Designing a minibinder against a Rhodopseudomonas EF-hand protein

The surface this binder covers is a set of helices and connecting loops on an EF-hand domain-containing protein from Rhodopseudomonas. It offers a hydrophobic patch of phenylalanines and alanine, with an acidic stretch on one side and a helix bearing lysine and arginine on the other.

Target sequence: MSMRARLAALTVVTILSTAAAAESPSLEHFLEQWDNDGDRAVTLAEIRQGREQRFFAFDTDANGYIDPQEYDRFDKVREAGIARFAPEDQDKIRQVAKGLTRAWNDTDGDGRVSRAEFLDGGETWLKALDKDGDGRVTIKDLS

Starting binder, 91 residues: MSKEEIVEKGTELLAKVIKEKSPEALKEYLEVIAEAEEEDLKEILEKVAEEIDLKDKPLRNFAKTVYLAEVLVVNPDYGDKAEKILEKYLQ

Predicted structure:
């Protein structure tokens, strides 16, 4: 794990010319999906917005829940996106995406995920990723 | 429905879903694309990409999410191909 802060990774690249591979594909994948203003920090507001979008898209019968079949499709989209990466990167990407899993979000255990459960899962997800507690998920948190 | 009608109506409905977040438009869209072929889905996305402000990253990401979710309703095996199409039209 030679990846630290983005500046530290770039410094290693400059010195060793190998740090380009140290910029984590899992970080870039996360930022592409969740960092709306491009400042390379993901806030709770950005997580909420992205989760609202996903809830709408996967609740295809618009009944206010992602049922098991709808969640299977969400799982399939997520895994298809992960599968595009090299095998050595996939486990980290999947680990970061744990907050999108059914087990994370179905907090009352009724087999389907309400809008409230799915959105609340974003806050707990951000807290789990935000290791330094500054309210944002950055490269330091995902390395 | 003919292929031309699927593409025309699908484009109108998908754009409406993305711009208005209309559950009713989403339901109609799913009915229209239920028998769509891969090429029809590709053409729908291409035309919708011309109607959306691609500089608005949240809107672009929403369009990607909707497209992927709904394509898998009608064709569960299409996910890898759909990702490639999105890279071309909705970077």
């Amino acid at each position: 794990m030679s990846m630290r802060a983005r500046l530290a990774a770039l410094t290693v690249v400059t010195i060793l010319s190998t740090a380009a591979a140290a910029e984590s594909p899992s970080l870039e994948h996360f930022l592409e999906q969740w960092d709306n203003d491009g400042d390379r920090a993901v806030t709770l507001a950005e997580i909420r917005q992205g989760r609202e979008q996903r809830f709408f898209a996967f609740d295809t019968d618009a009944n206010g829940y992602i049922d098991p079949q709808e969640y299977d499709r969400f799982d399939k989209v997520r895994e298809a996106g992960i599968a595009r990466f090299a095998p050595e990167d996939q486990d980290k990407i999947r680990q970061v995406a744990k907050g999108l899993t059914r087990a994370w979000n179905d907090t009352d255990g009724d087999g389907r995920v309400s809008r409230a459960e799915f959105l609340d899962g974003g806050e707990t997800w951000l807290k789990a990723l935000d290791k330094d507690g500054d309210g944002r998920v950055t490269i330091k948190d995902l390395s | 429905m003919s292929k031309e009608e699927i593409v025309e109506k699908g484009t109108e409905l998908l754009a409406k879903v993305i711009k208005e977040k209309s559950p009713e438009a989403l339901k109609e869209y799913l009915e229209v694309i239920a028998e769509a072929e891969e090429e029809d889905l590709k053409e729908i996305l291409e035309k919708v990409a011309e109607e959306i402000d691609l500089k608005d990253k949240p809107l672009r990401n929403f369009a990607k999410t909707v497209y992927l979710a709904e394509v898998l309703v009608v064709n569960p095996d299409y996910g890898d191909k759909a990702e490639k199409i999105l890279e071309k039209y909705l970077q």

Nothing here has been tested at the bench: structures and effects on binding all come from a model. Every replacement is in the binder, whose fourth helix supplies most of the starting interface. Each mutant is made from, and compared with, the best design so far, called the reference.

1. What do Ala69Met and Glu70Ile do in the fourth helix? Prediction: binding is much weaker. Ala69 rests on target Ala57 and Phe58; methionine keeps both and reaches Thr60, but the pose shifts. Ile70 loses glutamate's faint touch on the target. The longer side chain at 69 may crowd a close fit.

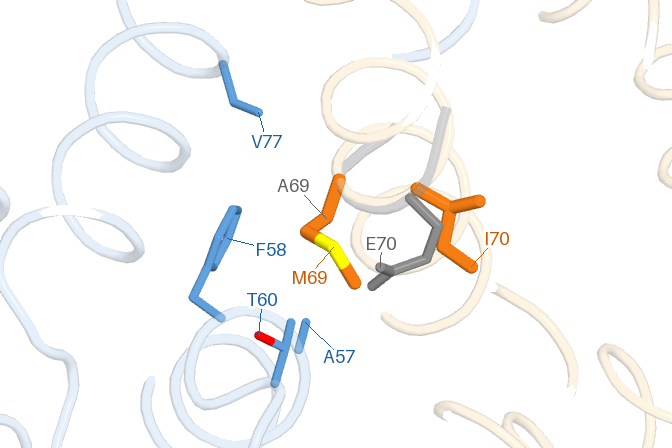
Ala69Met and Glu70Ile near target Ala57, Phe58 and Thr60, with the old binder overlaid on the new pose (old side chains gray, new orange, target blue). Each close-up shows one of several predicted models, with close polar atoms joined by dashes; the text counts only contacts that most of the models share.

2. How does the binder fare with Thr65Leu and Glu87Lys? Prediction: much weaker binding, with no dependable pose. In the reference, Thr65 lies against target Arg54 and Glu87 forms a salt bridge with target Arg84. Lysine could turn that attraction into repulsion, though the new contacts are unknown.

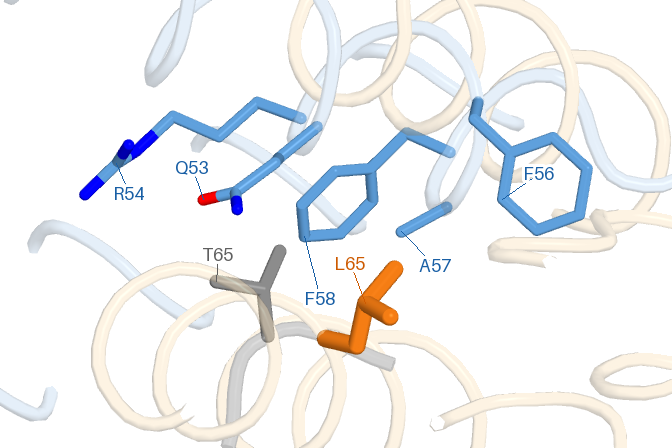
Thr65Leu overlaid on the earlier pose, near target Arg54 and Phe58.

3. What about Lys21Pro in a loop and Asn61Gln in the fourth helix? Prediction: this mutant binds far more weakly, and its placement is uncertain. Lys21 only grazes target Phe56, while Asn61 hydrogen-bonds to the backbone of target Glu32. Glutamine may be too long for that bond, or proline may distort the loop.

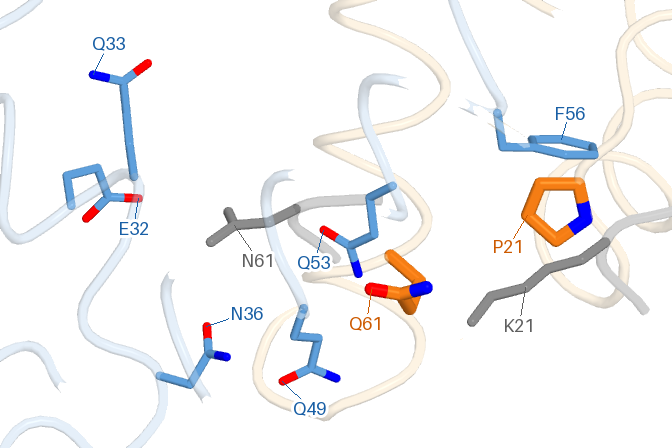
Asn61Gln and Lys21Pro overlaid on the earlier pose, near target Glu32 and Phe56.

4. Suppose we combine Lys21Trp, Phe62Thr and Leu72Tyr? Prediction: binding weakens greatly. Trp21 spreads over target Glu52, Gln53 and Phe56, but Thr62 keeps only Gln53, giving up the contact with Phe56. Tyr72 retains target Val77 and loses Lys76. A ring supplied from the loop may be a poor substitute for the one at 62.

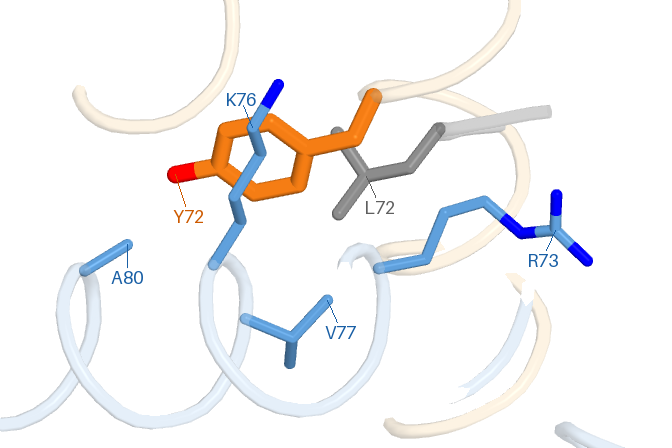
Leu72Tyr beside target Lys76 and Val77.

5. What follows from Pro58Leu, Phe62Ile and, at the chain's end, Gln91Gly? Prediction: far weaker binding, without a reliable pose. Pro58 sits against target Asn36 and Phe62 against Gln53 and Phe56, while Gln91 has no lasting contact. Suspicion falls on the two interface replacements, since isoleucine, for instance, lacks phenylalanine's broad, flat face.

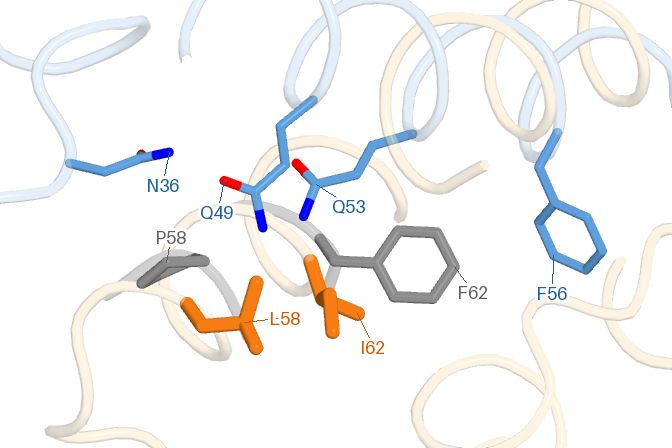
Pro58Leu and Phe62Ile overlaid on the earlier pose, near target Asn36, Gln53 and Phe56.

6. Where do Lys64Tyr, Leu72Met and Glu83Asp leave us? Prediction: binding is weaker. Tyr64 forfeits the salt bridge to target Glu32, and Met72 keeps target Val77 but not Lys76. The shorter Asp83 scarcely reaches target Arg84, which also loses its bridge to binder Glu87. The missing charge pairs are a plausible cause.

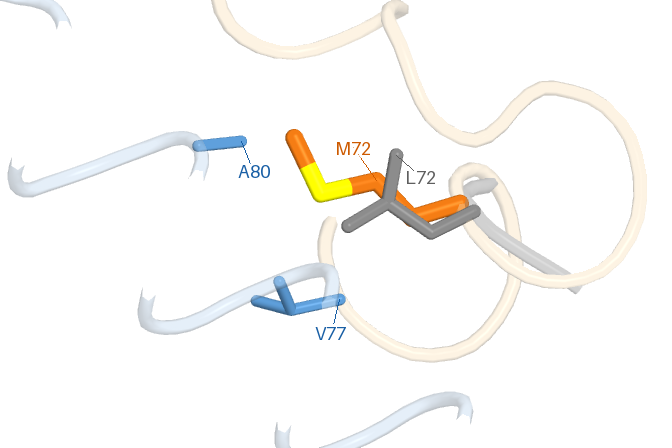
Leu72Met near target Val77 and Ala80, with the old binder overlaid on the new pose.

7. What happens with Leu26Asn and Leu30Ile in the second helix, plus Lys88Glu in the fifth? Prediction: binding is stronger, and this mutant becomes the reference. Asn26 and Ile30 keep their predecessors' contacts with target Phe56 and Thr60; position 88 stays clear of the target. Binder Lys27 gains a hydrogen bond to the backbone of target Asp61, and binder Val66 meets Phe56, while binder Leu72 leaves target Lys76 and Val77. The gain may come from a subtle reseating, with no single replacement identifiable as its source.

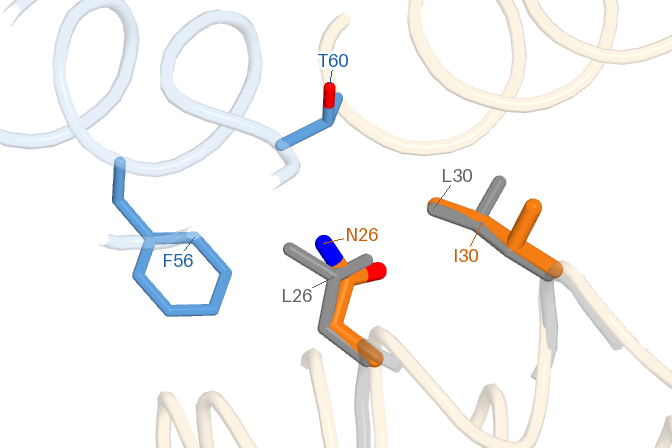
Leu26Asn and Leu30Ile beside target Phe56 and Thr60.

8. And if we introduce Pro23Met with Ala69Trp? Prediction: the mutant binds much more weakly. Met23 preserves contact with target Phe56 and Ala62. Trp69 adds target Arg73, Phe74 and a hydrogen bond to the Ala57 backbone, yet binder Lys57 loses its bond to target Leu31. As with methionine, bulk at 69 may disturb the fit elsewhere.

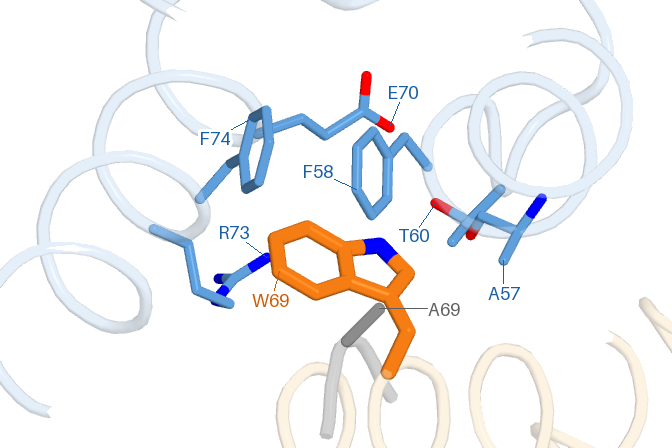
Ala69Trp among target Ala57, Phe58, Arg73 and Phe74.

9. How do Asn26Asp, Lys64Arg and Glu83Arg play out? Prediction: binding is far weaker and the pose unresolved. In the reference, Asn26 touches target Phe56, Lys64 only brushes target Glu32, and Glu83 pairs with target Arg84. Putting arginine opposite arginine, or a charge against an aromatic ring, could be costly.

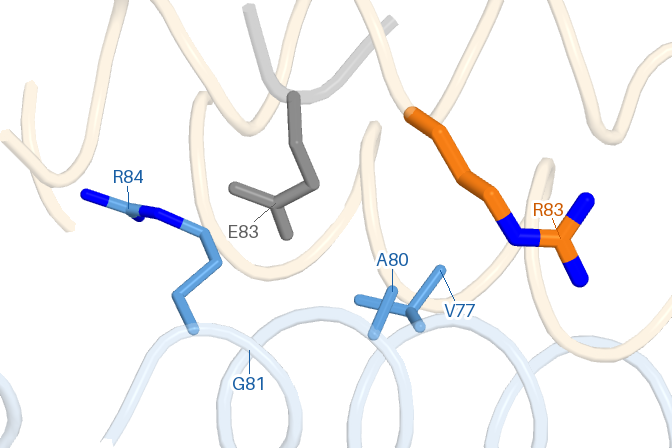
Glu83Arg overlaid on the earlier pose, near target Ala80 and Arg84.

10. What is the effect of Lys57Tyr and Leu72Ile? Prediction: a large drop in binding strength. Lys57 hydrogen-bonds to the backbone of target Leu31, Glu32 and Asp35, whereas tyrosine merely leans on Asn36. Ile72 broadens its contact from target Arg73 to Lys76 and Val77. The likelier culprit is the loss of lysine's ammonium group, which suits a cluster of backbone carbonyls.

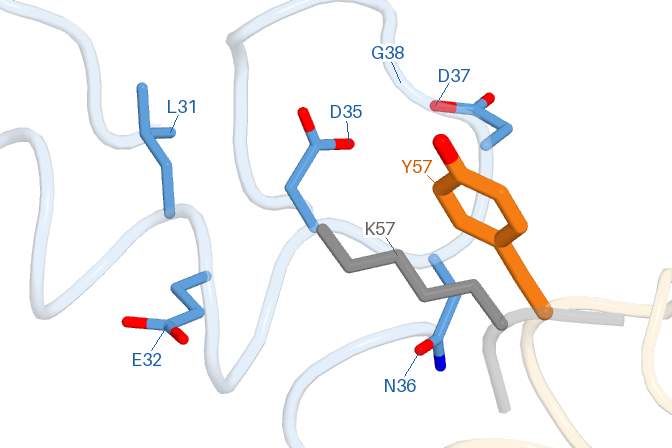
Lys57Tyr beside target Leu31, Glu32, Asp35 and Asn36.

11. What comes of Lys21Arg, Pro58Met and Phe62Lys? Prediction: binding becomes much weaker. Arg21 adds a salt bridge to target Glu52, but Met58 trades target Asn36 and a backbone hydrogen bond to Gln53 for Gln49. Lys62 and binder Val66 both lose target Phe56. The new charge pair apparently cannot make up for these losses.

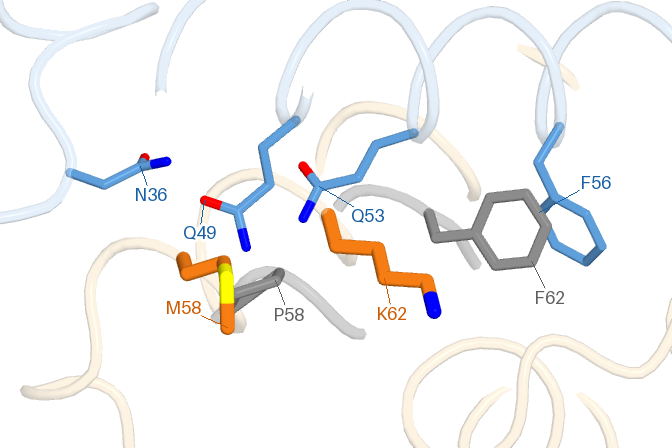
Pro58Met and Phe62Lys near target Asn36, Gln49, Gln53 and Phe56.

12. How does the interface respond to Asn26Tyr and Ala69Arg? Prediction: with far weaker binding. Tyr26 keeps target Phe56 and adds a hydrogen bond to the Ala57 backbone. Arg69 leaves Ala57, lies on target Phe58 and Thr60, and brings its positive charge near target Arg73. Repulsion may compound the size problem suspected with methionine and tryptophan.

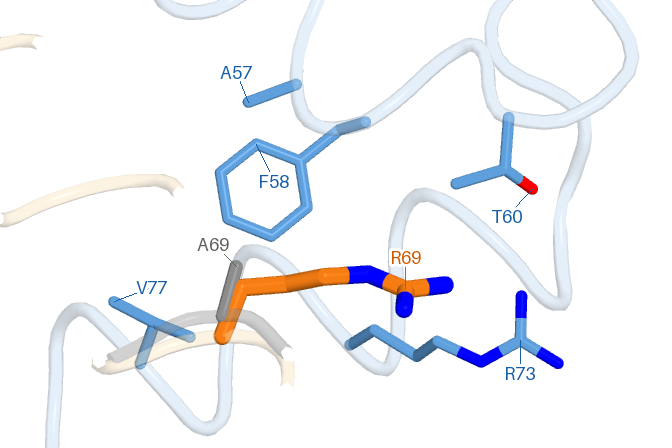
Ala69Arg near target Phe58, Thr60 and Arg73, with the old binder overlaid on the new pose.

13. What should we expect from Pro58Asn, Thr65Tyr and Val73Tyr? Prediction: much weaker binding. Asn58 hydrogen-bonds to target Asn36 and Gln53, Tyr65 to target Gln33 and Arg54, and Tyr73 keeps valine's partners, target Thr60 and Arg73. Meanwhile binder Lys27 and Ile30 lose target Asp61 and Thr60. The contacts do not readily explain so large a drop, though the two rings may crowd the interface.

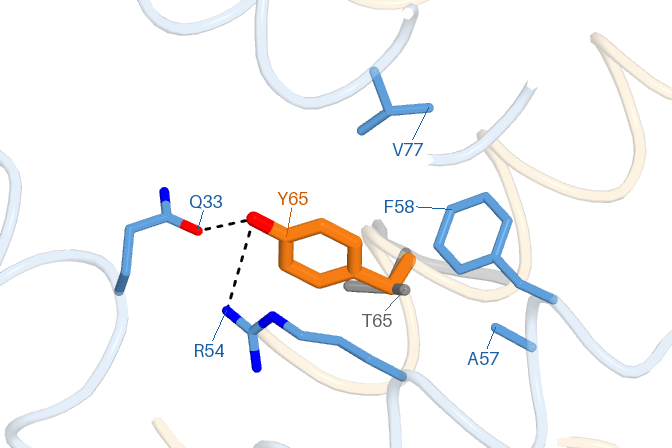
Thr65Tyr among target Gln33, Arg54, Phe58 and Val77.

14. What if we make Tyr67Phe in the fourth helix and Gly79Leu in the fifth? Prediction: stronger binding, so both pass into a new reference. Neither ring at 67 makes lasting contact with the target. Glycine makes none either, but Leu79 nestles against target Lys76, Val77 and Ala80. Covering this largely nonpolar surface probably helps, although Phe67 could contribute within the binder.

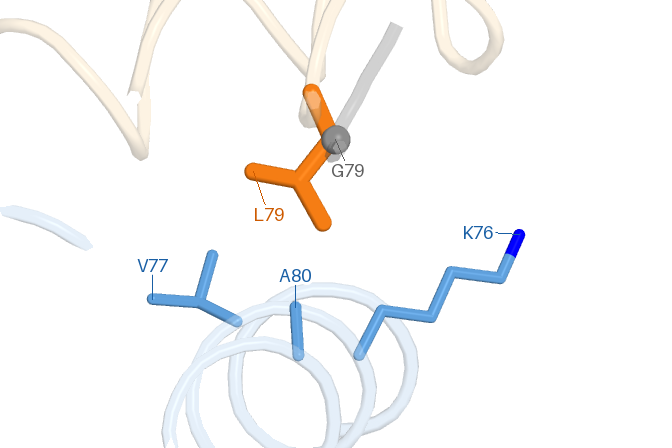
Gly79Leu beside target Lys76, Val77 and Ala80.

15. How do Thr65Gln and Leu79Lys compare? Prediction: binding weakens. Gln65 still lies on target Arg54, while Lys79 keeps target Lys76 and Ala80 but loses Val77. Binder Val66 also leaves target Phe56, though binder Arg60 gains a bridge to target Glu32. Lysine seems less suited than leucine to a greasy patch with positive neighbors.

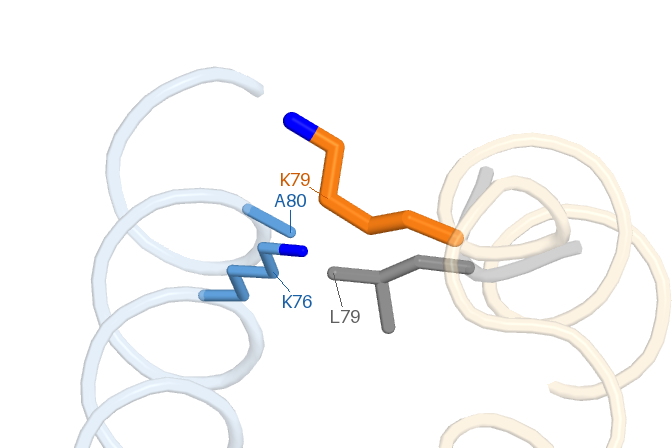
Leu79Lys near target Lys76 and Ala80, with the old binder overlaid on the new pose.

16. What do Pro58Tyr and Leu79Phe bring? Prediction: binding is essentially unchanged, and the reference stays. Tyr58 preserves proline's contact with target Asn36 and backbone bond to Gln53, and adds Gln49. Phe79 covers the same target residues as leucine. Both sites seem to accept a ring, unless a gain at one masks a loss at the other.

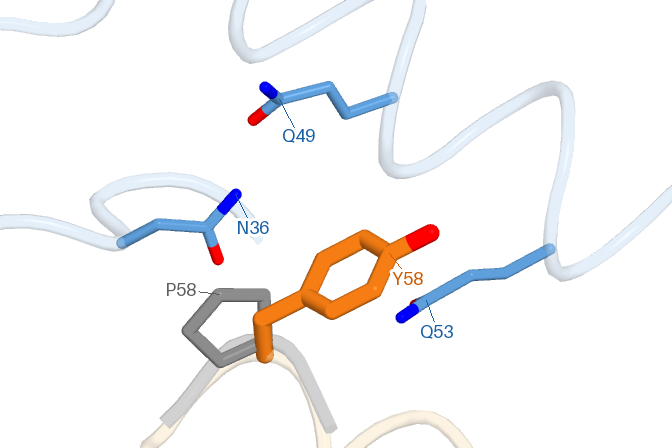
Pro58Tyr beside target Asn36, Gln49 and Gln53.

17. What results from Pro23Tyr, Lys27Leu and Phe62His? Prediction: this mutant binds more weakly. Tyr23 retains target Phe56 and Ala62, and His62 retains target Gln53 and Phe56. Leu27 cannot make lysine's hydrogen bond to the target Asp61 backbone, but the previous mutant also loses that bond without evident cost. Histidine's smaller, more polar ring may therefore share the blame.

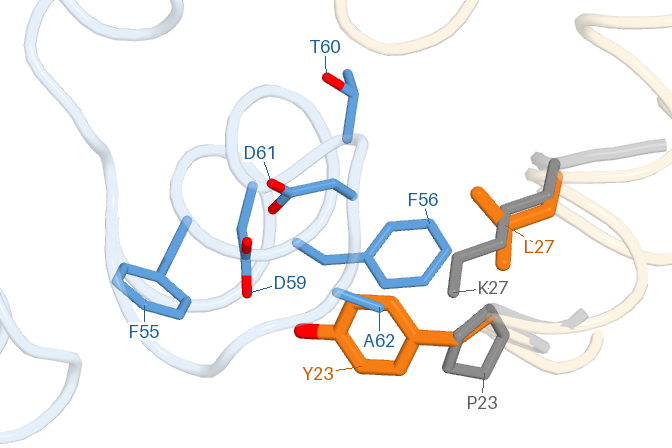
Pro23Tyr and Lys27Leu near target Phe56, Asp61 and Ala62.

18. How about Ala15Val in the first helix, with Leu72Ala and Glu83Leu? Prediction: binding strengthens, and the mutant takes over as the reference. Position 15 stays off the target, and Ala72 keeps target Arg73 while releasing Lys76, which binder Pro76 now touches. Leu83 exchanges a salt bridge for packing on target Ala80 and Arg84. Binder Asn26 and Ile30 lose their contacts. Extending the nonpolar face beside Leu79 may outweigh an exposed charge pair, but the three replacements are not separated.

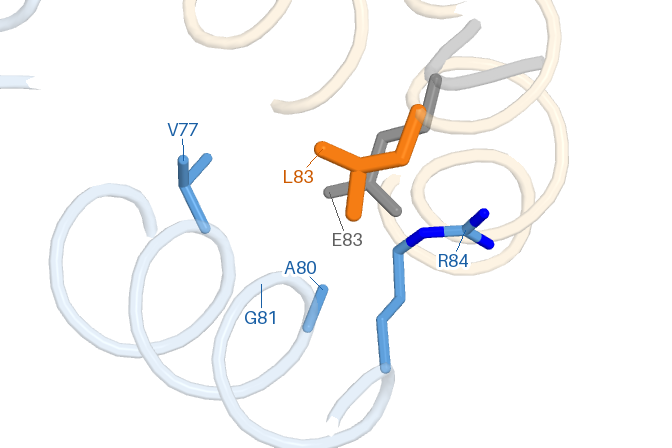
Glu83Leu beside target Ala80 and Arg84.

19. What do we get from Pro23Gly, Thr65Asp and Leu79Gly? Prediction: binding is far weaker. Asp65 gains a salt bridge to target Arg54. However, Gly23 hardly reaches target Phe56 and Ala62, and Gly79 abandons target Lys76 and Val77, only skimming Ala80. The glycines strip away packing and may loosen their helices, which the new bridge seems unable to offset.

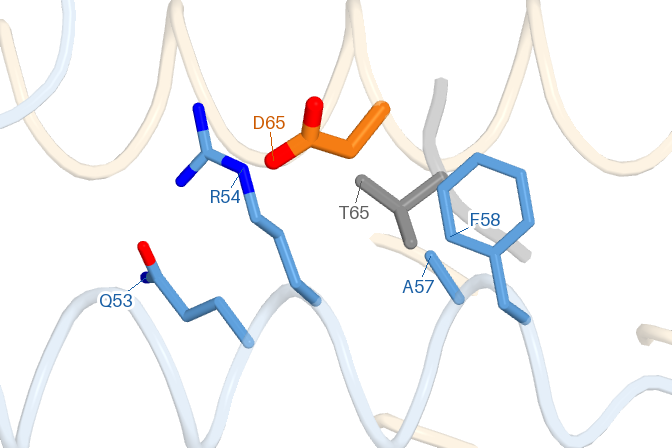
Thr65Asp near target Gln53, Arg54 and Phe58.

The best design overall is mutant 18, which carries Ala15Val, Leu26Asn, Leu30Ile, Tyr67Phe, Leu72Ala, Gly79Leu, Glu83Leu and Lys88Glu. Its interface is modelled with confidence, and its predicted binding is much stronger than that of the starting binder.

Final sequence: MSKEEIVEKGTELLVKVIKEKSPEANKEYIEVIAEAEEEDLKEILEKVAEEIDLKDKPLRNFAKTVFLAEVAVVNPDYLDKALKILEEYLQ

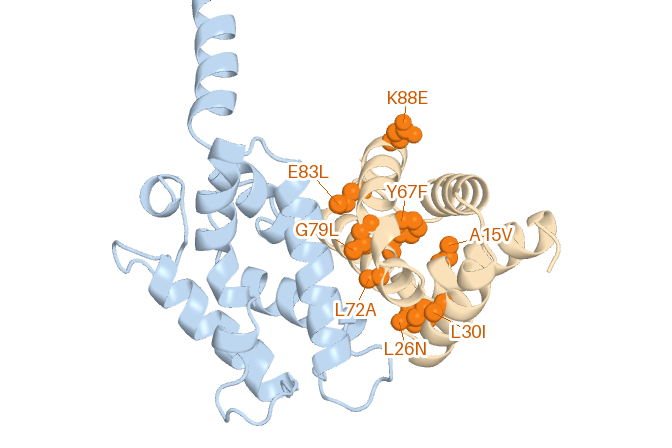
The final complex, with the target pale blue, the binder pale orange and side chains that differ from the start as orange spheres.

What, then, does this target want? Since replacements always come in groups, each preference is an inference. The predictions favor a close fit over target Phe56, Ala57 and Phe58, with binder Phe62 and Val66 at the center, Val17, Lys21 and Pro23 around Phe56, and a small alanine at 69. On the acidic side, they favor binder Lys57 and Asn61 as hydrogen-bond donors to the target backbone around Glu32, with proline or tyrosine at 58.

Along the target helix from Arg73 to Arg84, the predictions favor nonpolar binder side chains: leucine or phenylalanine at 79, leucine at 83, and no more than alanine at 72, with Glu87 kept opposite target Arg84. Threonine remains the choice at binder position 65, where every alternative appears in a mutant predicted to bind more weakly. The predictions argue against bulk at binder position 69, removing Phe62 or Lys57, glycine at packing sites, and new positive charges facing target Arg73, Lys76 or Arg84. They also give little reason to trade established packing for an extra hydrogen bond or salt bridge.